# A minibinder for an Actinomycetes cupin domain

The target is a cupin domain-containing protein from Actinomycetes, possibly a single domain of it: MVMSTNAVETLRYTKIETTADGGSAFVDGRIELSVREVATGVIPQAVGELASGGALFVRSGEFDSAPHTAPARQWVVMLRGSVEVTVTSGEKRVFAPGDLLLAADVDGLGHRTATLGDPPFEALYIAAPEEASAPAVPE

The starting binder has 63 residues: MKKYFFDAPPEEQKEYFTIMESLREELAELLENGASPEEIEAQRKKQREALKEWRKEYPIFFL

Predicted structure:
């Protein structure tokens, strides 16, 4: 199946951010990938850099949170199970295994997160320092 | 050895959620009362400053 993506080599992600009115919203983001030969004799690869700090793997059971803000600016990669995030407008998005999320609403009214389906739910959390919000420099 | 928020005593974890929920509720009340952009930004800054204090002690990760 031809995926409905743009022609540029990109890694798509969803950002949760605080809006000027104090609410939260989803913003579609992308990281441009550069195609390069990583090593002699290796086929070209599309490479993107994520500015990041430490990472934590978390396994949990079912949950349905009260509204809360992100505890840190962080990348979240779902590895098993799905979650539904609700922002202040009532808009909902589902994040399934392989989806990339940048949780950046460290202030404001926050969001809600609820598991969908059966446990366990597994995610990788990766610290995203403030400078990670700006440039990706293709090399 | 790293100390993660999940390793903190339960009462400290509860205190985090209590404080951060209280600050969020303060902002909600300001918005219901038609607070100015300056008042909203000041409250958002209080949340960020409180979070910085907690993060000095522990890395905190959850969605």
């Amino acid at each position: 199946m031809v995926m409905s993506t743009n022609a540029v080599e990109t890694l798509r992600y969803t950002k949760i951010e605080t809006t000027a009115d104090g609410g939260s919203a989803f913003v579609d983001g992308r990281i441009e990938l550069s195609v390069r030969e990583v090593a002699t004799g290796v086929i070209p690869q599309a490479v993107g850099e994520l500015a990041s700090g430490g990472a934590l793997f978390v396994r949990s059971g079912e949950f349905d949170s009260a509204p809360h803000t992100a505890p840190a600016r962080q990348w979240v990669v779902m590895l098993r199970g799905s979650v539904e995030v609700t922002v202040t407008s009532g808009e909902k998005r589902v994040f399934a295994p392989g989806d990339l999320l940048l949780a950046a609403d460290v202030d404001g009214l926050g969001h809600r997160t609820a598991t969908l389906g059966d446990p366990p739910f597994e995610a990788l959390y990766i610290a995203a320092p403030e400078e990670a919000s700006a440039p990706a420099v293709p090399e | 050895m790293k100390k993660y928020f999940f390793d903190a005593p339960p009462e400290e974890q509860k205190e985090y959620f209590t404080i951060m929920e209280s600050l969020r509720e303060e902002l909600a009340e300001l918005l219901e009362n038609g607070a100015s952009p300056e008042e909203i930004e000041a409250q958002r800054k209080k949340q960020r400053e409180a979070l910085k204090e907690w993060r000095k002690e522990y890395p905190i990760f959850f969605l």

The binder's two helices lie against the target loops spanning V106 to L109 and P67 to A72. Its C-terminal tail reaches strand residues, including V76, L101 and Y125, while its N-terminal loop meets L56. All structures and outcomes here are computed, and none has been confirmed by experiment.

## Helix 2 and the tail

Trial 1 changes P to R at position 59, where the binder's proline has no consistent target contact. The mutation is predicted to be advantageous, and this becomes the working design. R59 grazes target G53, G54 and A55, while binder R48 loses contact with V106. Arginine's reach or a freer backbone may help, though such light contacts settle little.

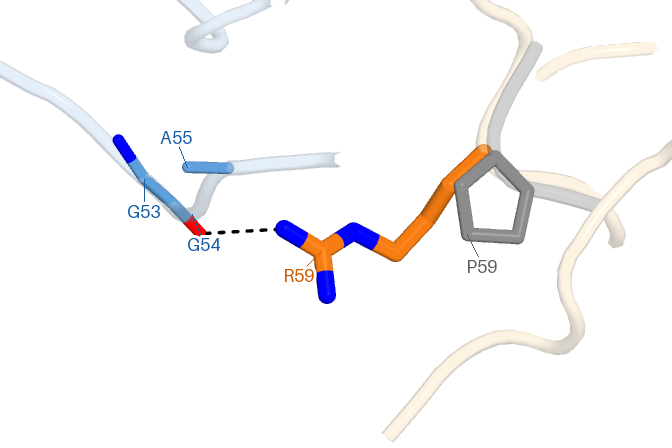
P to R at position 59 near target G53, G54 and A55, with the old side chain gray, the new one orange and target residues blue. Each close-up shows one of several predicted models, with close polar atoms joined by dashes; some don't hold up in repeat predictions, and the text doesn't count them.

Trial 2 swaps Q to M at position 47. The glutamine rests against target D107 and G108 and hydrogen bonds to the G108 backbone. The swap is predicted to be tolerated, but is not kept. Methionine retains the packing without the bond, suggesting that the bond is dispensable.

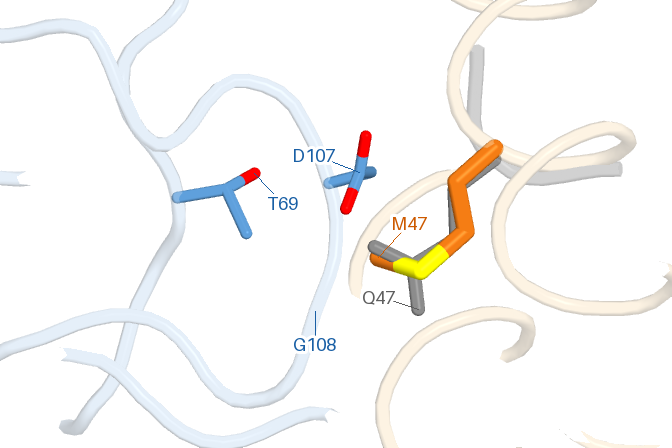
Q to M at position 47, with target T69, D107 and G108.

In trial 3, the mutation is W to F at position 54, which makes no lasting target contact. The predicted effect is neutral, so W54 stays. Phenylalanine likewise remains clear of the target.

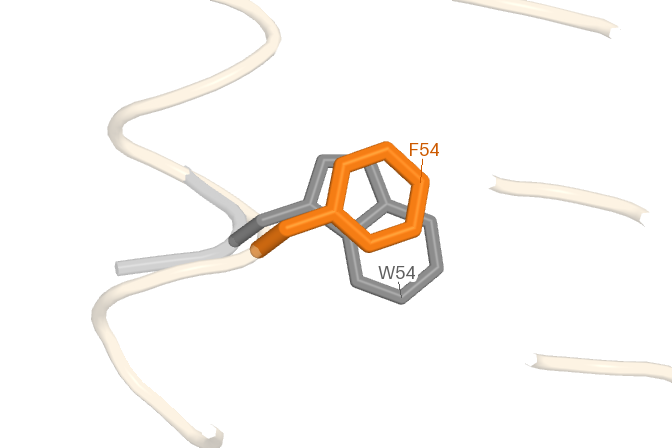
W to F at position 54, with no target residue close enough to draw.

Trial 4 combines R to K at position 48 with F to I at position 62. R48 forms a salt bridge with target D107; F62 lies against H68 and P71, its backbone bonded to Q74. The pair is expected to reduce affinity sharply and is dropped. K48 keeps the bridge and adds V106. I62 keeps P71 and Q74 but loses H68, and binder L63 trades target L101 for V83. Losing the aromatic ring may unsettle the tail, although neither mutation is tested alone.

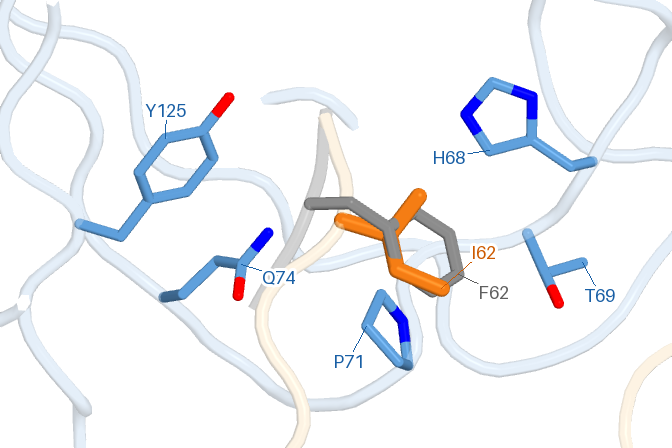
F to I at position 62, with target H68, T69, P71, Q74 and Y125.

Trial 5 changes R to Y at position 48, the same partner of target D107. This is expected to hurt, and R48 remains. Tyrosine contacts target A134 and P135 instead, and binder R44 loses a hydrogen bond to the T19 backbone. The new packing probably cannot replace a positive charge beside the aspartate.

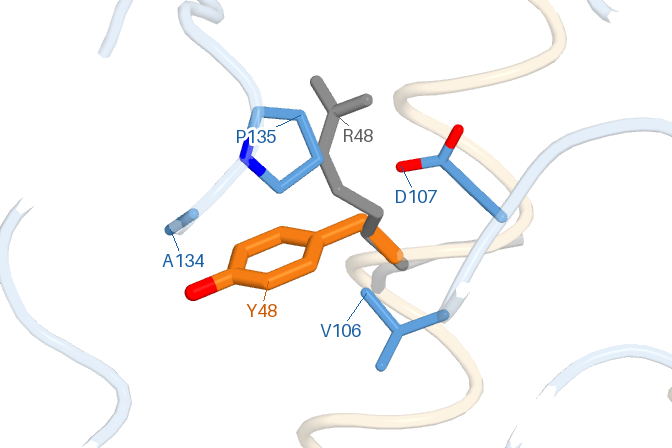
R to Y at position 48, with target V106, D107, A134 and P135.

## The helices and the target loops

Trial 6 pairs L to V at position 31 with R to Q at position 55. L31 touches target L109, while R55 touches A72 and forms a salt bridge with E130. The result is superior by the score, and both mutations enter the working design. V31 brushes target D21, and Q55 hydrogen bonds to the P71 backbone. Binder I40 gains D21, F61 gains V58, and F6 loses L56. The binder may settle differently, but this trial cannot apportion the credit.

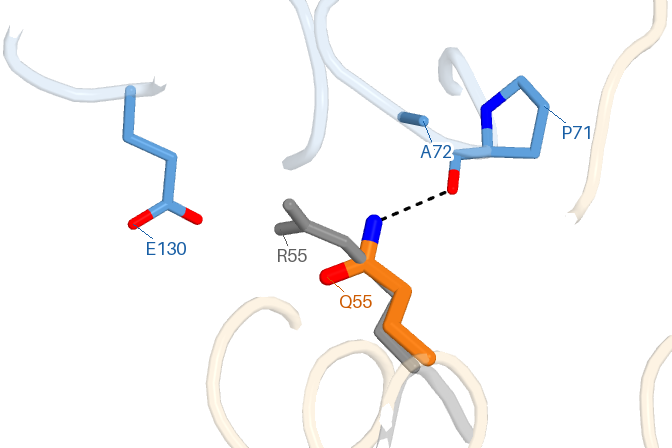
R to Q at position 55, with target P71, A72 and E130.

Trial 7 introduces E to F at position 21 and L to M at position 51. Binder E21 only skims target P67, whereas L51 nestles against P71 and V106. The predicted effect is negative, and neither is kept. F21 finds no stable contact, and M51 loses V106. Branched leucine may span this nonpolar patch better, though either mutation could be responsible.

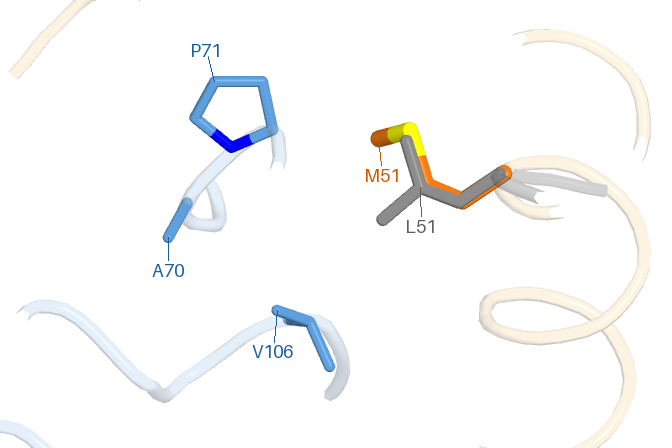
L to M at position 51, with target A70, P71 and V106.

Trial 8 changes only L to F at position 51, against target P71 and V106. It is predicted to be severely damaging, so leucine stays. Phenylalanine keeps both contacts and adds A72, yet binder L63 loses target L101. The ring may be too bulky, disturbing the tail's fit.

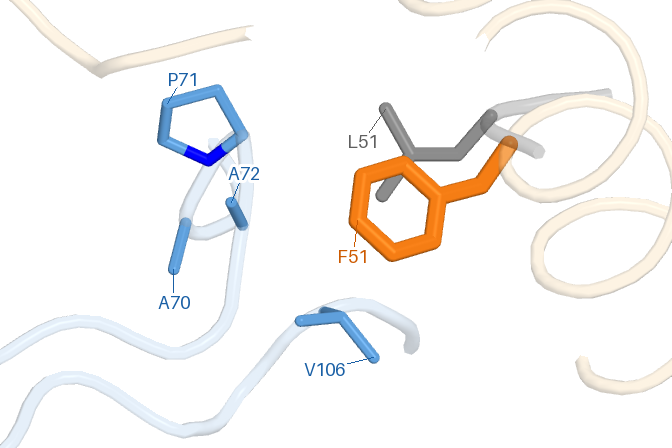
L to F at position 51, with target A70, P71, A72 and V106.

In trial 9, the mutation is Y to K at position 16, where the binder's tyrosine makes marginal contact with target P71. This is expected to hurt badly and is discarded. Lysine has no persistent contact, and the binder adopts a different pose. So faint a lost contact hardly explains this; the ring may support the binder's own fold.

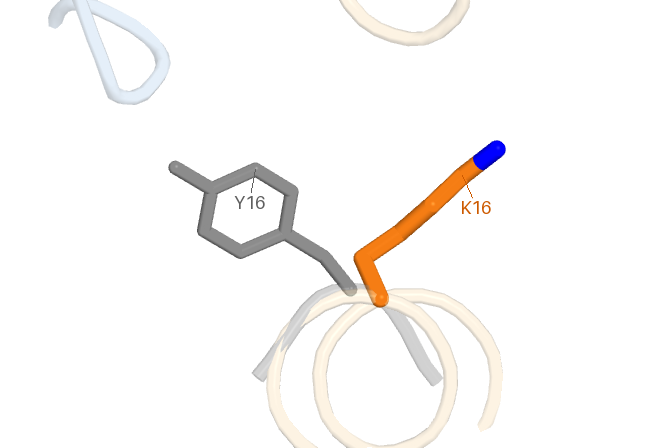
Y to K at position 16, with the old binder laid onto the new pose and no target residue close enough to draw.

Trial 10 makes R to N at position 44. The arginine leans on target T18 and D107, bonds to the T19 backbone and forms a salt bridge with D107. The variant is inferior by the score, and R44 remains. Asparagine retains only packing on D107, presumably lacking both the reach and the charge.

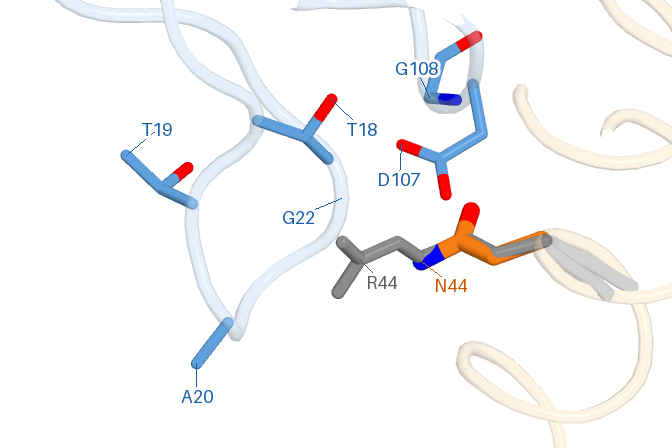
R to N at position 44, with target T18, T19, A20, G22, D107 and G108.

Trial 11 is a reversal, Q to R at position 55, where glutamine bonds to the backbone of target P71. The score is essentially unchanged, and Q55 stays. Arginine rests on A72 again. Since either residue serves, V31 is the likelier source of the gain in trial 6.

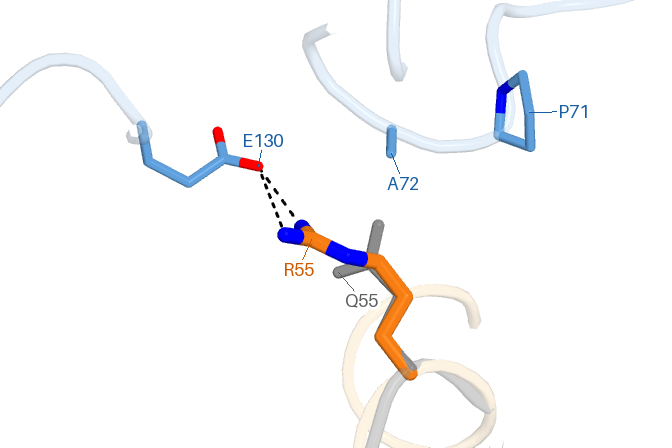
Q to R at position 55, with target P71, A72 and E130.

## The C terminus and the helix contacts

Trial 12 changes L to Y at position 63. This terminal leucine sits among target V76, L101, T113 and Y125, and its backbone hydrogen bonds to H68, H111 and T113. The mutation is expected to reduce affinity and is dropped. Tyrosine contacts the target's own F63, along with H68, T113 and Y125, but leaves V76 and L101 and keeps only the H68 bond. It is probably too large and polar to sit as leucine does.

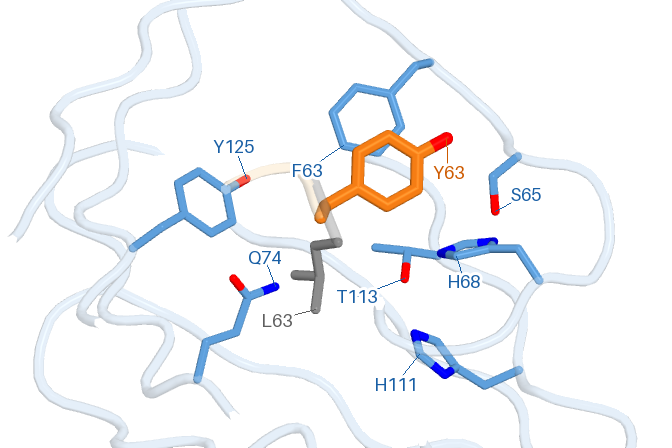
L to Y at position 63, with target F63, S65, H68, Q74, H111, T113 and Y125.

Trial 13 couples Q to Y at position 47 with Q to I at position 55. The glutamines bond to the backbones of target G108 and P71, respectively, and Q47 also touches D107. The predicted effect is strongly negative, so both glutamines stay. Y47 bonds to T69 and lies against T69, V106 and D107, leaving G108; I55 just reaches P71. Binder F6 regains L56 and F61 loses V58. Each original bond was dispensable alone, so the new shapes or the combined loss may be the cause.

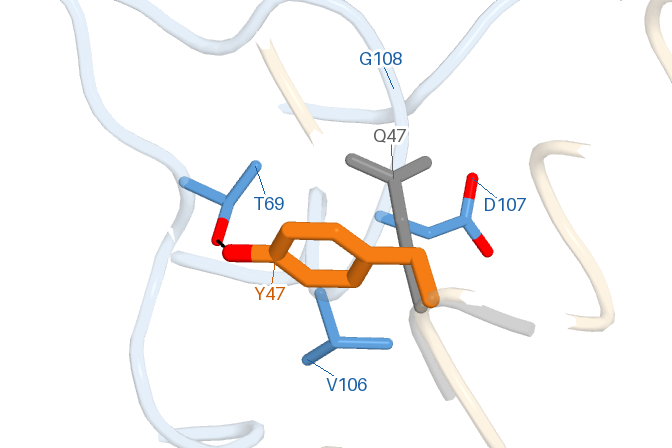
Q to Y at position 47, with target T69, V106, D107 and G108.

Trial 14 makes A to L at position 28, at the fringe of target L109. Leucine is predicted to be tolerated and is not adopted. It contacts L109 more fully, but extra nonpolar surface here apparently adds little.

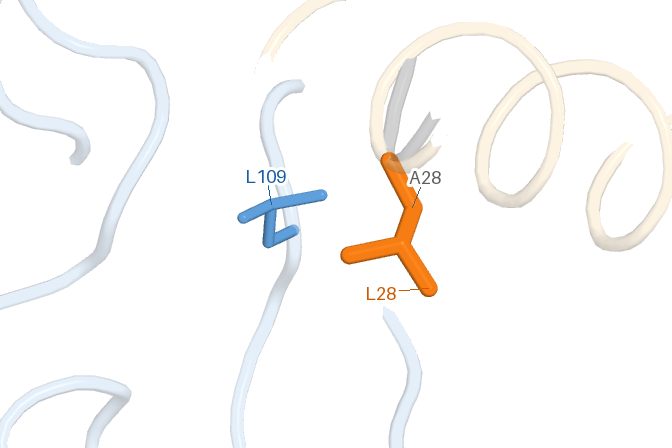
A to L at position 28, with target L109.

## The N-terminal loop

Trial 15 combines F to V at position 6 with W to F at position 54. Neither residue holds a target contact in the working design. The pair is expected to enhance affinity, and both are carried forward. V6 grazes target L56, while F54 remains out of contact. Binder Y4 gains a hydrogen bond to the A55 backbone, and F61 exchanges V58 for A55 and A127. The smaller valine may let these neighbors settle closer. F54 alone was neutral on an earlier design, but V6 is never isolated.

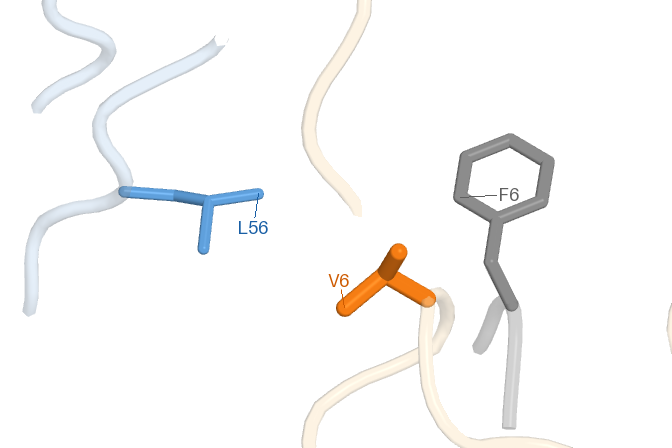
F to V at position 6, with target L56.

Trial 16 changes Y to L at position 4, which lies on target L56 and bonds to the A55 backbone. The predicted effect is negligible, and Y4 stays. Leucine keeps L56 without the bond, and binder F61 loses A55 and A127. Binder R59 now touches L56 and bonds to the G54 and Y125 backbones, which may compensate.

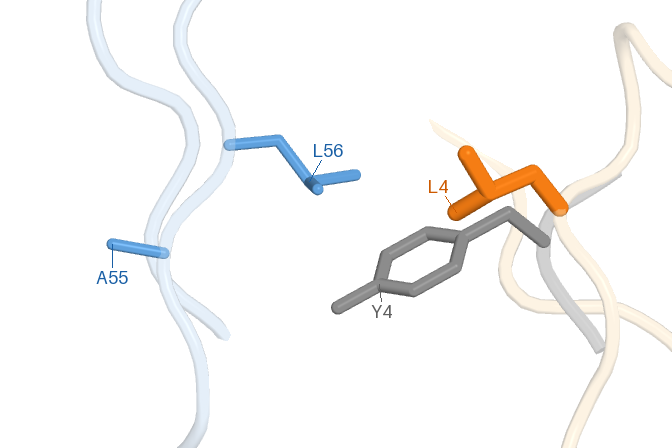
Y to L at position 4, with target A55 and L56.

## The interface as a whole

The best design comes from trial 15 and carries V6, V31, F54, Q55 and R59. It is predicted to be far superior to the start, with a confidently modelled interface: MKKYFVDAPPEEQKEYFTIMESLREELAELVENGASPEEIEAQRKKQREALKEFQKEYRIFFL

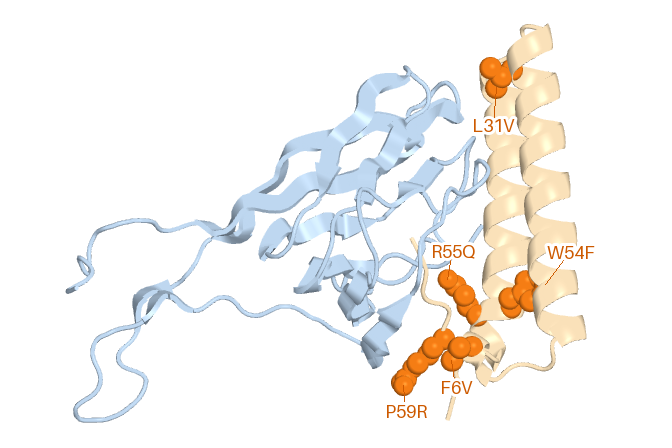
The final complex, with the target pale blue, the binder pale orange and side chains that differ from the start as orange spheres.

The predictions favor a hydrophobic tail, with binder F61 against target L56 and Y125, F62 against H68 and P71, and a terminal leucine reaching V76 and L101 with its backbone hydrogen bonded. They also favor arginines at binder positions 44 and 48 beside target D107, and leucine at 51 against P71 and V106. Binder R24 and L27 cover target L109, though neither is varied.

At the edges, the models prefer arginine to proline at binder position 59, and probably valine at 6 and 31. There is latitude for Y or L at 4, A or L at 28, Q or M at 47, W or F at 54, and Q or R at 55. The predictions argue against losing the charge at 44 or 48, placing aromatic rings at 51 or 63, and replacing Y16 with lysine. The pairs K48 with I62, F21 with M51, and Y47 with I55 are also disfavored, with individual responsibility unresolved.